# Mutating a minibinder against a DUF4783 domain protein

The target, a DUF4783 domain-containing protein from Bacteroidota: MDFMKHWILSICFIIAGFANANAQTETDMVVRALKTANPDLITTYLDDYVDMKLLDKDEVKNMSKNQAAMALKLFYSDNNIKGFEKVSDGGKGNLVYILGKLTTSGKSYSITVQLKQKNGTLYIITMRIS

The starting binder, 87 residues long: SALEIARRFIHGLLKLLIEAIKQLIAELEAAGKPEDQDFIAKLREFLGKFQEYYSVLQNSDDDEEIEDAIYEAKITAHELYGVVANN

The predicted pose of the binder on its target:
């Protein structure tokens, strides 16, 4: 059982980290915001409506920016989120993703941030933490 | 082409991942612990998604469809990593 979990973790890490050529300056700004572990700064990148999936809670689609900002602030506080490490980023057309890990005491969560480019500016449209 | 190299690479990794997930589900079911039922349900959902991406990478001739499957496979694998690491 522990062997199969480690095997799955290894394969998933390789797939998720598969290289692509998208090292973008706008993406770097969002990555720097994530690295601060400061939800007040991170939430400035939210679109008007976002989808959020926080661990085992049911996904909430079309959250308003204010609702999503509050949910993220509570999640960071409740889980004592201390940092962020990027695993990969990439994109397709106007869609951008950032894959990373949130660090906390004794745990590490996977976070997926999806963004959409609108008139040269990136806006977060989805956050999924697992 | 770069897309064909990526297609073959991800296709091969998905085959390995699908078999590993099936094996983990089988081991958890054999153990029969009630607390594993939510985890098993999640693993089955991930299995279905990876089987779909695998089928696209195996059978599709449409470059956009192939790119979409690779895009989704990376996001989905990253999510599964978090689920397995925390269970």
């Amino acid at each position: 059982m522990d062997f199969m979990k480690h095997w799955i973790l290894s394969i998933c890490f390789i797939i998720a980290g598969f290289a692509n050529a998208n090292a973008q300056t706008e993406t770097d700004m969002v990555v720097r915001a994530l690295k601060t572990a400061n939800p007040d700064l991170i939430t400035t990148y939210l679109d008007d409506y976002v989808d959020m999936k926080l661990l085992d809670k049911d996904e909430v689609k079309n959250m308003s920016k204010n609702q999503a900002a509050m949910a993220l602030k509570l999640f960071y506080s409740d889980n004592n989120i201390k940092g962020f490490e990027k695993v990969s980023d990439g994109g397709k057309g106007n869609l951008v993703y950032i894959l990373g890990k949130l660090t906390t005491s004794g745990k590490s969560y996977s976070i997926t941030v999806q963004l959409k480019q609108k008139n040269g500016t990136l806006y977060i449209i989805t956050m999924r933490i697992s | 082409s770069a897309l064909e190299i990526a297609r073959r690479f991800i296709h091969g990794l998905l085959k390995l991942l699908i078999e590993a997930i099936k094996q983990l589900i089988a081991e958890l079911e054999a153990a029969g612990k009630p607390e594993d039922q939510d985890f098993i349900a999640k693993l089955r959902e991930f299995l279905g998604k990876f089987q779909e991406y695998y089928s696209v990478l195996q059978n599709s001739d449409d470059d956009e469809e192939i790119e979409d499957a690779i895009y989704e496979a990376k996001i989905t694998a990253h999510e599964l990593y978090g689920v397995v690491a925390n269970n």

The site combined a largely hydrophobic helix near the target's N-terminus with neighbouring strands and loops. Binder helix 1 lay along the target helix, helix 2 approached target D56, and helix 3 touched both the helix and the strands. All structures and binding effects here were computed, not measured, and may be mistaken.

Each step was compared with the current lead, initially the starting binder. Mutations always refer to the binder.

## Step 1: L28V, A85V, N86S

With L28V, A85V and N86S, predicted affinity fell. V85 settled against target L9, but the shorter V28 and S86 lost hold of target M1 and Y109, respectively. Those losses may have outweighed the gain.

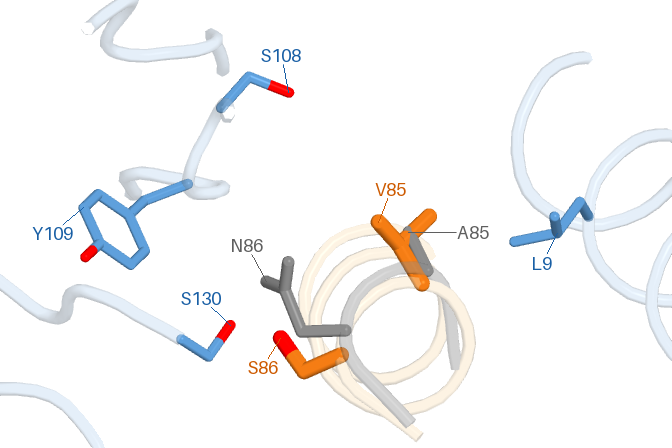
N86S and A85V near target L9 and Y109, with old side chains in gray, new ones in orange and target residues in blue. The close-ups each come from a single predicted structure, whose polar contacts are dashed; the discussion ignores those that don't recur across predictions.

## Step 2: E64Q, A77L

Carrying E64Q and A77L, the design was expected to be a weaker binder than the current lead. Q64 gave up a marginal contact with target K92. L77 met the same target residues as alanine, C12 and I15, while nearby contacts loosened, suggesting that its bulk pushed the helices apart.

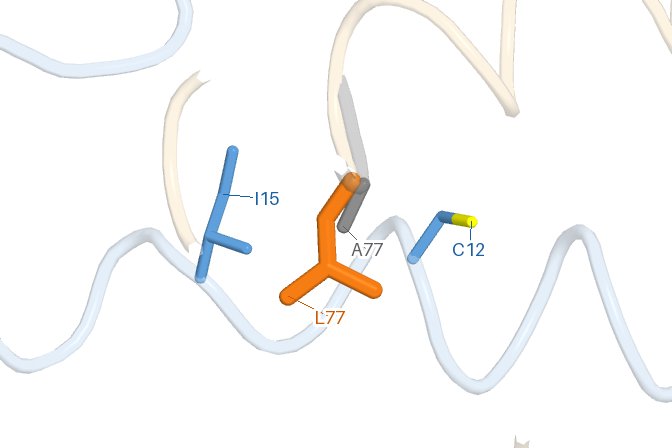
A77L beside target C12 and I15.

## Step 3: L17Y, K74Y, N86V

When L17Y, K74Y and N86V were made, predicted binding went down sharply, and the complex could not be modelled reliably. Binder L17 had nestled among target I8, I11 and C12, K74 had hydrogen-bonded to target Y97 and the F18 backbone, and N86 had touched target Y109. The tyrosines may have been too bulky, but no mutation could be singled out.

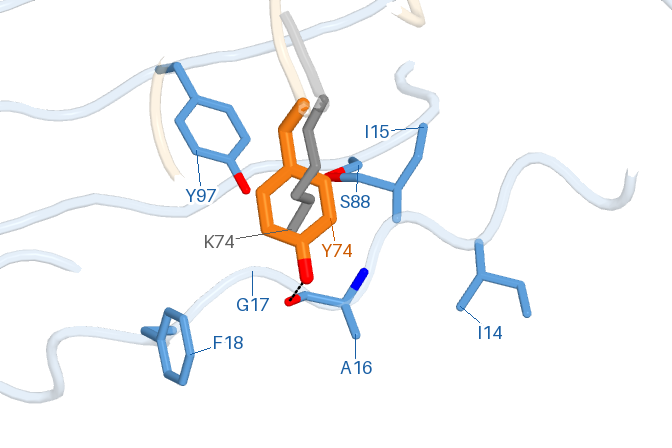
K74Y near target I15, F18 and Y97.

## Step 4: Q23R, H78F, G82S

In the Q23R, H78F, G82S variant, modelled binding was about as strong as in the current lead. R23 still touched target M4, and S82 hydrogen-bonded to target S110. F78 stayed against target V87 and L99 but lacked histidine's hydrogen bonds to the target backbone at G100 and I111. New contacts elsewhere may have compensated.

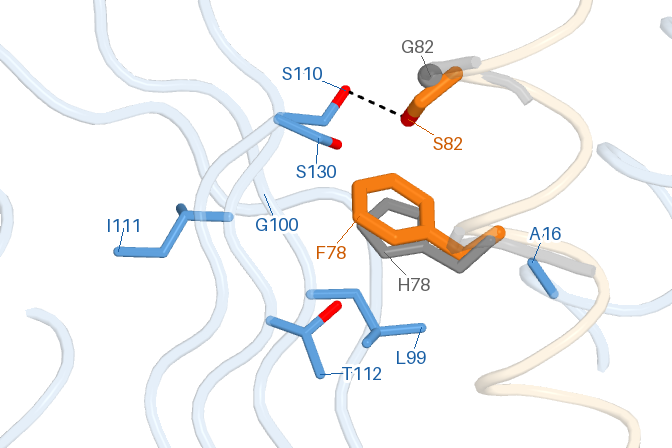
H78F and G82S near target L99, G100 and S110.

## Step 5: L13Q, E64K

For L13Q and E64K, the prediction was much weaker binding, with no dependable placement of the binder. L13 had rested on target I11 and I15, where a polar amide would plausibly be costly to bury. Lysine at 64 might also have repelled target K92.

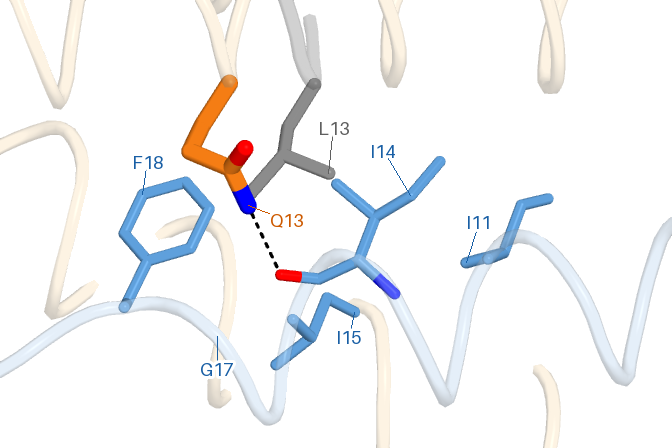
L13Q beside target I11, I14 and I15.

## Step 6: E27N

After E27N, the modelled interface was about as stable as before. Glutamate had hydrogen-bonded to the backbone of target M1, whereas asparagine only grazed target M4. That bond at the target's tip seemed dispensable.

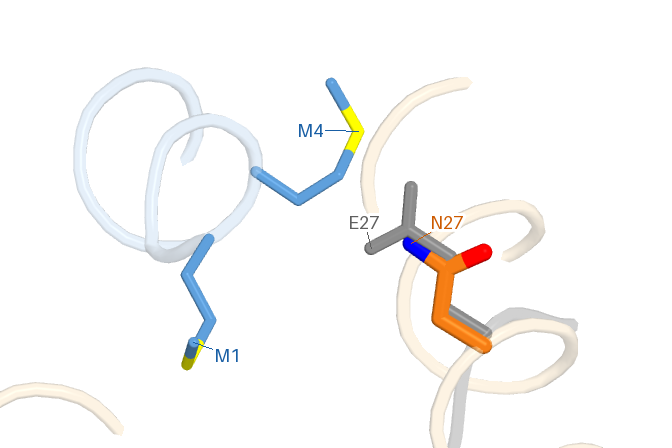
E27N near target M1 and M4.

## Step 7: L13A, D38K, E64D

With L13A, D38K and E64D, predicted affinity rose, and this variant became the current lead. A13 gave up target I11 but kept I15, which binder I10 now also reached. A smaller nonpolar side chain may have let helix 1 settle closer. K38 found no lasting partner here and D64 only brushed target K92, though neither could be ruled out as a contributor.

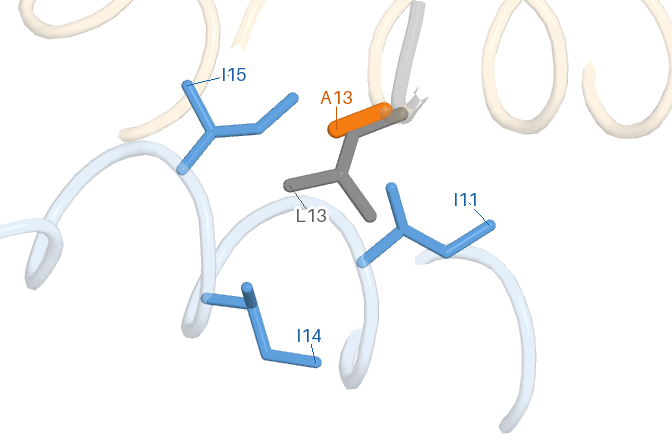
L13A beside target I11, I14 and I15.

## Step 8: E67R, K74Y

Carrying E67R and K74Y, the design was predicted to be a weaker binder than the current lead. Glutamate 67 had touched target K92, but arginine, which shares lysine's charge, did not. Y74 lay against target I15, F18 and A19 without lysine's hydrogen bonds. Either change could have been responsible.

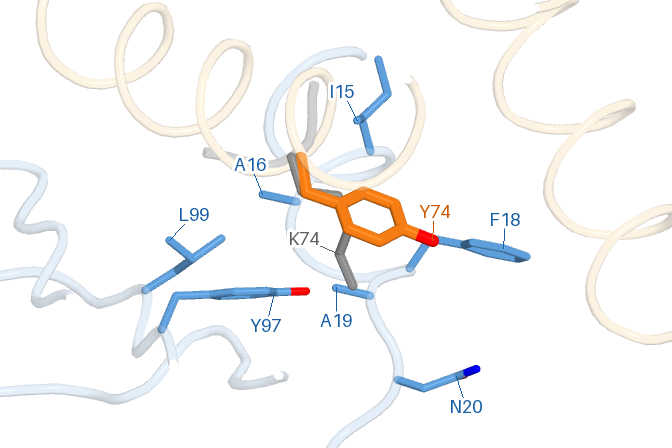
K74Y near target I15, F18, A19 and Y97.

## Step 9: V83L

Making V83L lowered predicted binding. Both side chains only skimmed target S130. Elsewhere, binder K42 lost its salt bridge to target D56 and approached the positive target K53, but the local contacts did not explain the decline.

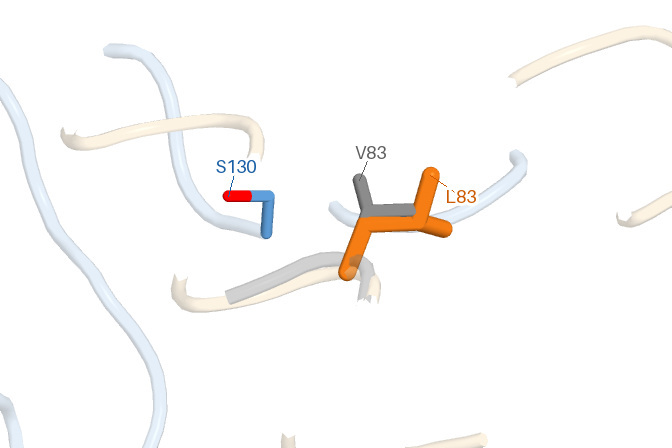
V83L beside target S130.

## Step 10: H78W

In the H78W variant, modelled binding was far stronger, making it the current lead. Tryptophan kept histidine's contacts with target A16, V87, L99, G100 and S110, along with the hydrogen bonds to the G100 and I111 backbone. It also reached target F13 and K101. The larger ring probably filled the pocket between target helix and strands more completely while still offering an NH donor. As the sole mutation, it accounted for the gain.

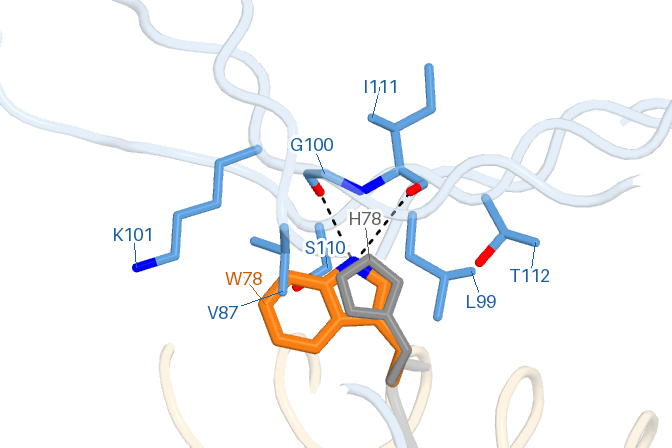
H78W among target V87, L99, G100, K101 and I111.

## Step 11: D64E, Y71F, W78F

The forecast for D64E, Y71F and W78F was a steep drop in binding. Position 64 stayed marginal, and F71 lacked the hydroxyl that had bonded to target Q114. F78 lost target F13 and K101 and the hydrogen bonds to the target backbone. Giving up tryptophan was the likeliest cause.

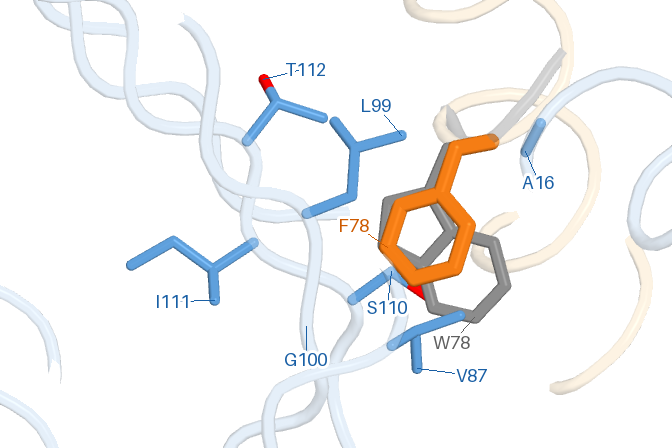
W78F among target V87, L99, G100 and I111.

## Step 12: K38D, K42S

After K38D and K42S, the interface was predicted to be about as stable as before. In the current lead, both helix 2 lysines formed salt bridges with target D56, and neither replacement stayed in contact. Such ion pairs often add little when water competes for the charges. The lysines were kept.

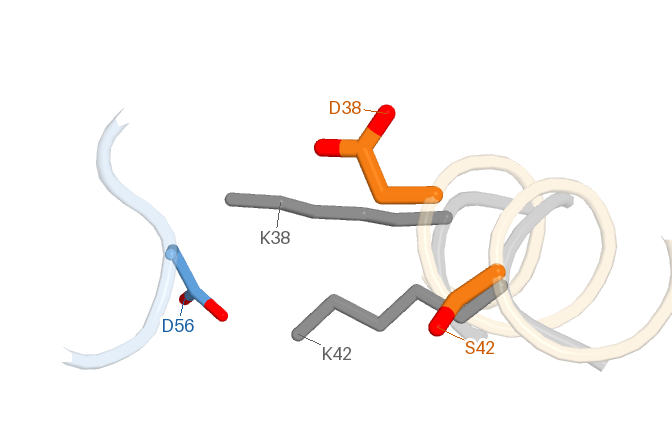
K38D and K42S near target D56.

## Step 13: Q23R, W78F, G82S

With Q23R, W78F and G82S, expected affinity fell steeply. R23 and S82 behaved as in step 4, while F78 lost target F13, A16 and K101 and its hydrogen bonds. The same residues had been neutral when phenylalanine displaced histidine, so the drop probably reflected how much more tryptophan provided.

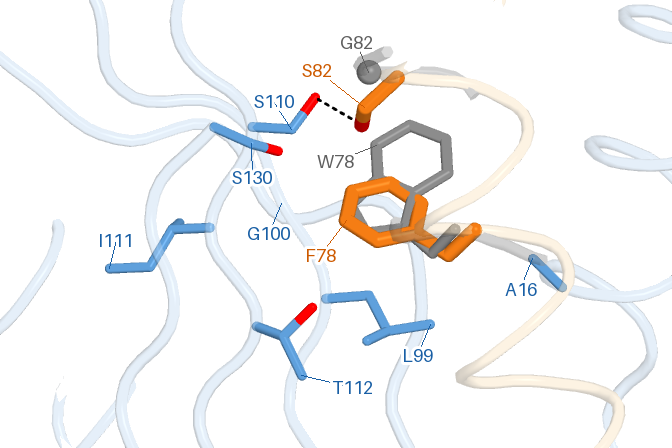
W78F and G82S near target L99, G100 and S110.

## Step 14: L14Y, V84R

Carrying L14Y and V84R, the design was predicted to be a far weaker binder. Y14 reached target I14, while R84 left valine's place against target K5 and L9 for W7. Binder F9, I10 and A13 all lost contacts, suggesting that the larger side chains shifted the binder along the target helix.

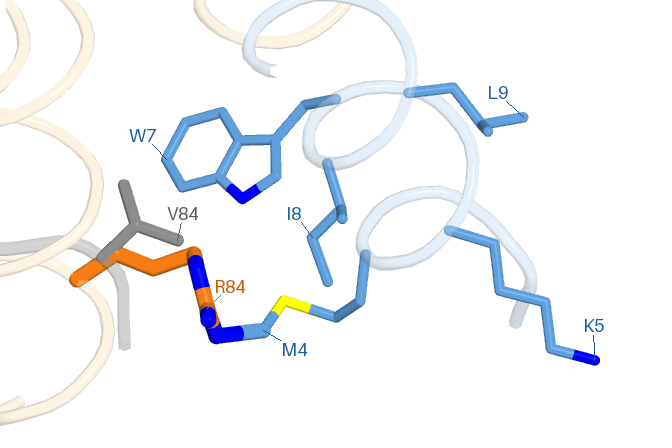
V84R near target K5, W7 and L9.

## Step 15: F9L, E27W, A77W

When F9L, E27W and A77W were introduced, predicted binding went down sharply. Binder L9 no longer reached target I14 or F18, and W27 leaned on target M1. W77, like leucine earlier, found no partners beyond target C12 and I15. Binder A6 and I10 also lost target F18, consistent with crowding at 77, a missing ring at 9, or both.

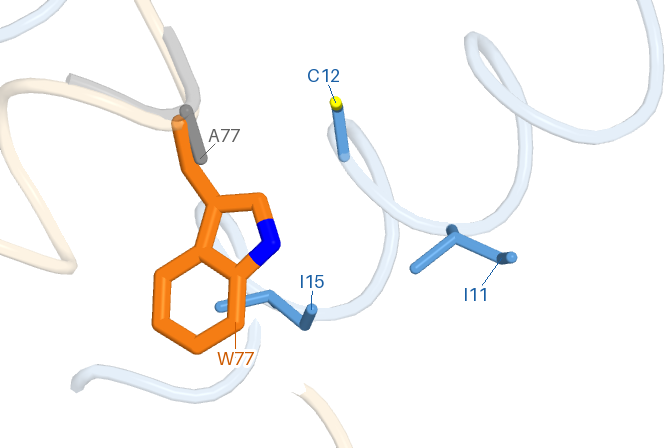
A77W beside target I11, C12 and I15.

## Step 16: K38E, W78F, E79Q

In the K38E, W78F, E79Q variant, modelled binding was far weaker than in the current lead. E38 set a negative charge near target D56, F78 again lacked tryptophan's reach and hydrogen bonds, and neutral Q79 lost the salt bridge to target R128. With W78F present, the cost of the charge changes remained unclear.

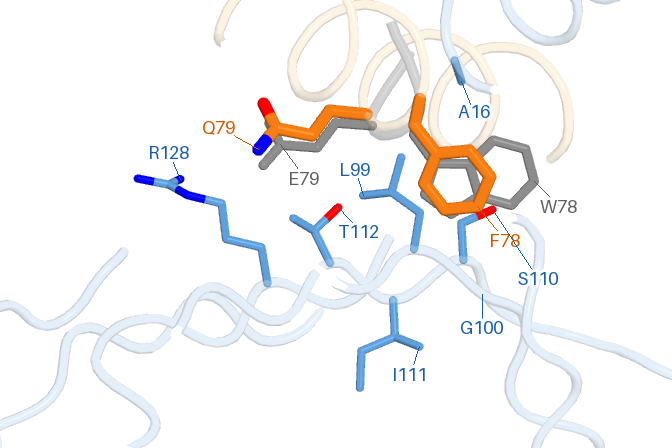
W78F and E79Q near target L99, S110 and R128.

## Step 17: D64K, K74V

For D64K and K74V, the prediction was little change in binding, and the current lead stayed. K64 made no lasting contact. V74 touched target A16 and Y97 but gave up I15 and the hydrogen bond to the F18 backbone. That bond thus seemed optional, so the tyrosine variants may have suffered from bulk or from their accompanying mutations. Tolerance of K64 also pointed toward L13Q as the problem in step 5.

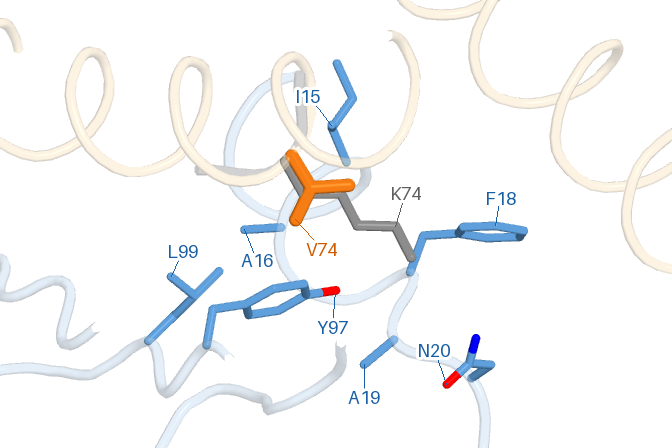
K74V near target A16, F18 and Y97.

## Step 18: F9G, E27T, E79K

After F9G, E27T and E79K, the modelled interface was much less stable. G9 lost target I14 and nearly lost F18, and glycine also tends to destabilize helices. T27 touched target M4. K79 replaced the salt bridge to target R128 with a pairing of like charges. Positions 9 and 79 were both plausible causes.

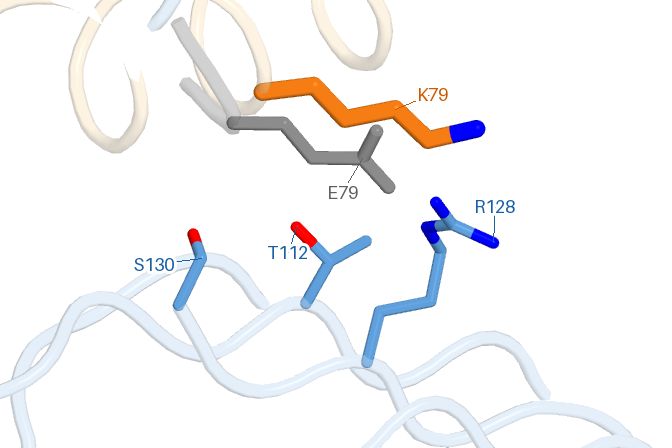
E79K near target T112, R128 and S130.

## Step 19: E27R, Y71M

With E27R and Y71M, predicted affinity rose, and both were kept. R27 lay against target M4 instead of bonding to M1. M71 retained target L95 and Y97 but lost G91 and the hydrogen bond to Q114. Meanwhile, binder D64 formed a salt bridge with target K92, and W78 reached target T112. Flexible methionine may have let helix 3 seat better, though the two mutations were not separated.

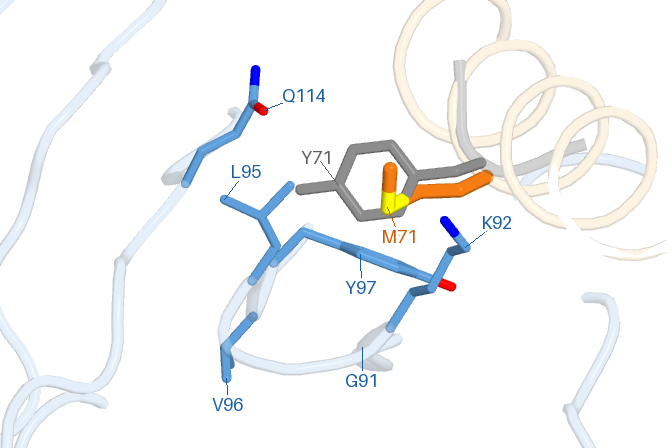
Y71M near target L95, Y97 and Q114.

## The resulting binder

The best design overall carried L13A, E27R, D38K, E64D, Y71M and H78W. It was predicted to bind far better than the starting binder, with a confidently modelled interface.

Its sequence: SALEIARRFIHGALKLLIEAIKQLIARLEAAGKPEDQKFIAKLREFLGKFQEYYSVLQNSDDDDEIEDAIMEAKITAWELYGVVANN

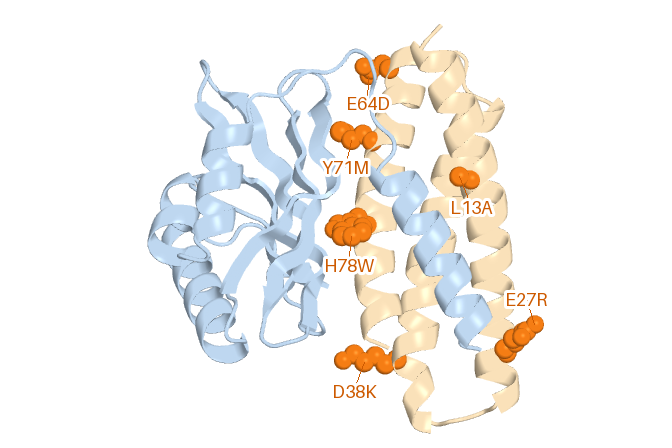
The whole final complex, with the target in pale blue, the binder in pale orange and side chains that differ from the start as orange spheres.

## What the predictions favored against this target

The clearest preference was for tryptophan at binder position 78, filling the pocket around target F13, V87, L99 and K101 and hydrogen-bonding to the target backbone. Histidine and phenylalanine both fared much worse in the predictions.

Along the target helix, the models favored a close nonpolar fit: phenylalanine at binder position 9, alanine at 13 and 77, leucine at 17 and valine at 84, supported by I10, L80 and Y81. Variants with a polar residue at 13, a smaller one at 9, or larger ones at 17, 77 or 84 all fared worse, although each carried other mutations. Tyrosine at 74 and leucine at 83 were also best avoided.

Across the strands, the favored design placed methionine at binder position 71 against target L95 and Y97, glutamate at 79 opposite target R128, and acidic residues around target K92. Those charges suited the site, though their individual value was not established. The salt bridges to target D56 and the hydrogen bond to target M1 could be given up with little predicted cost.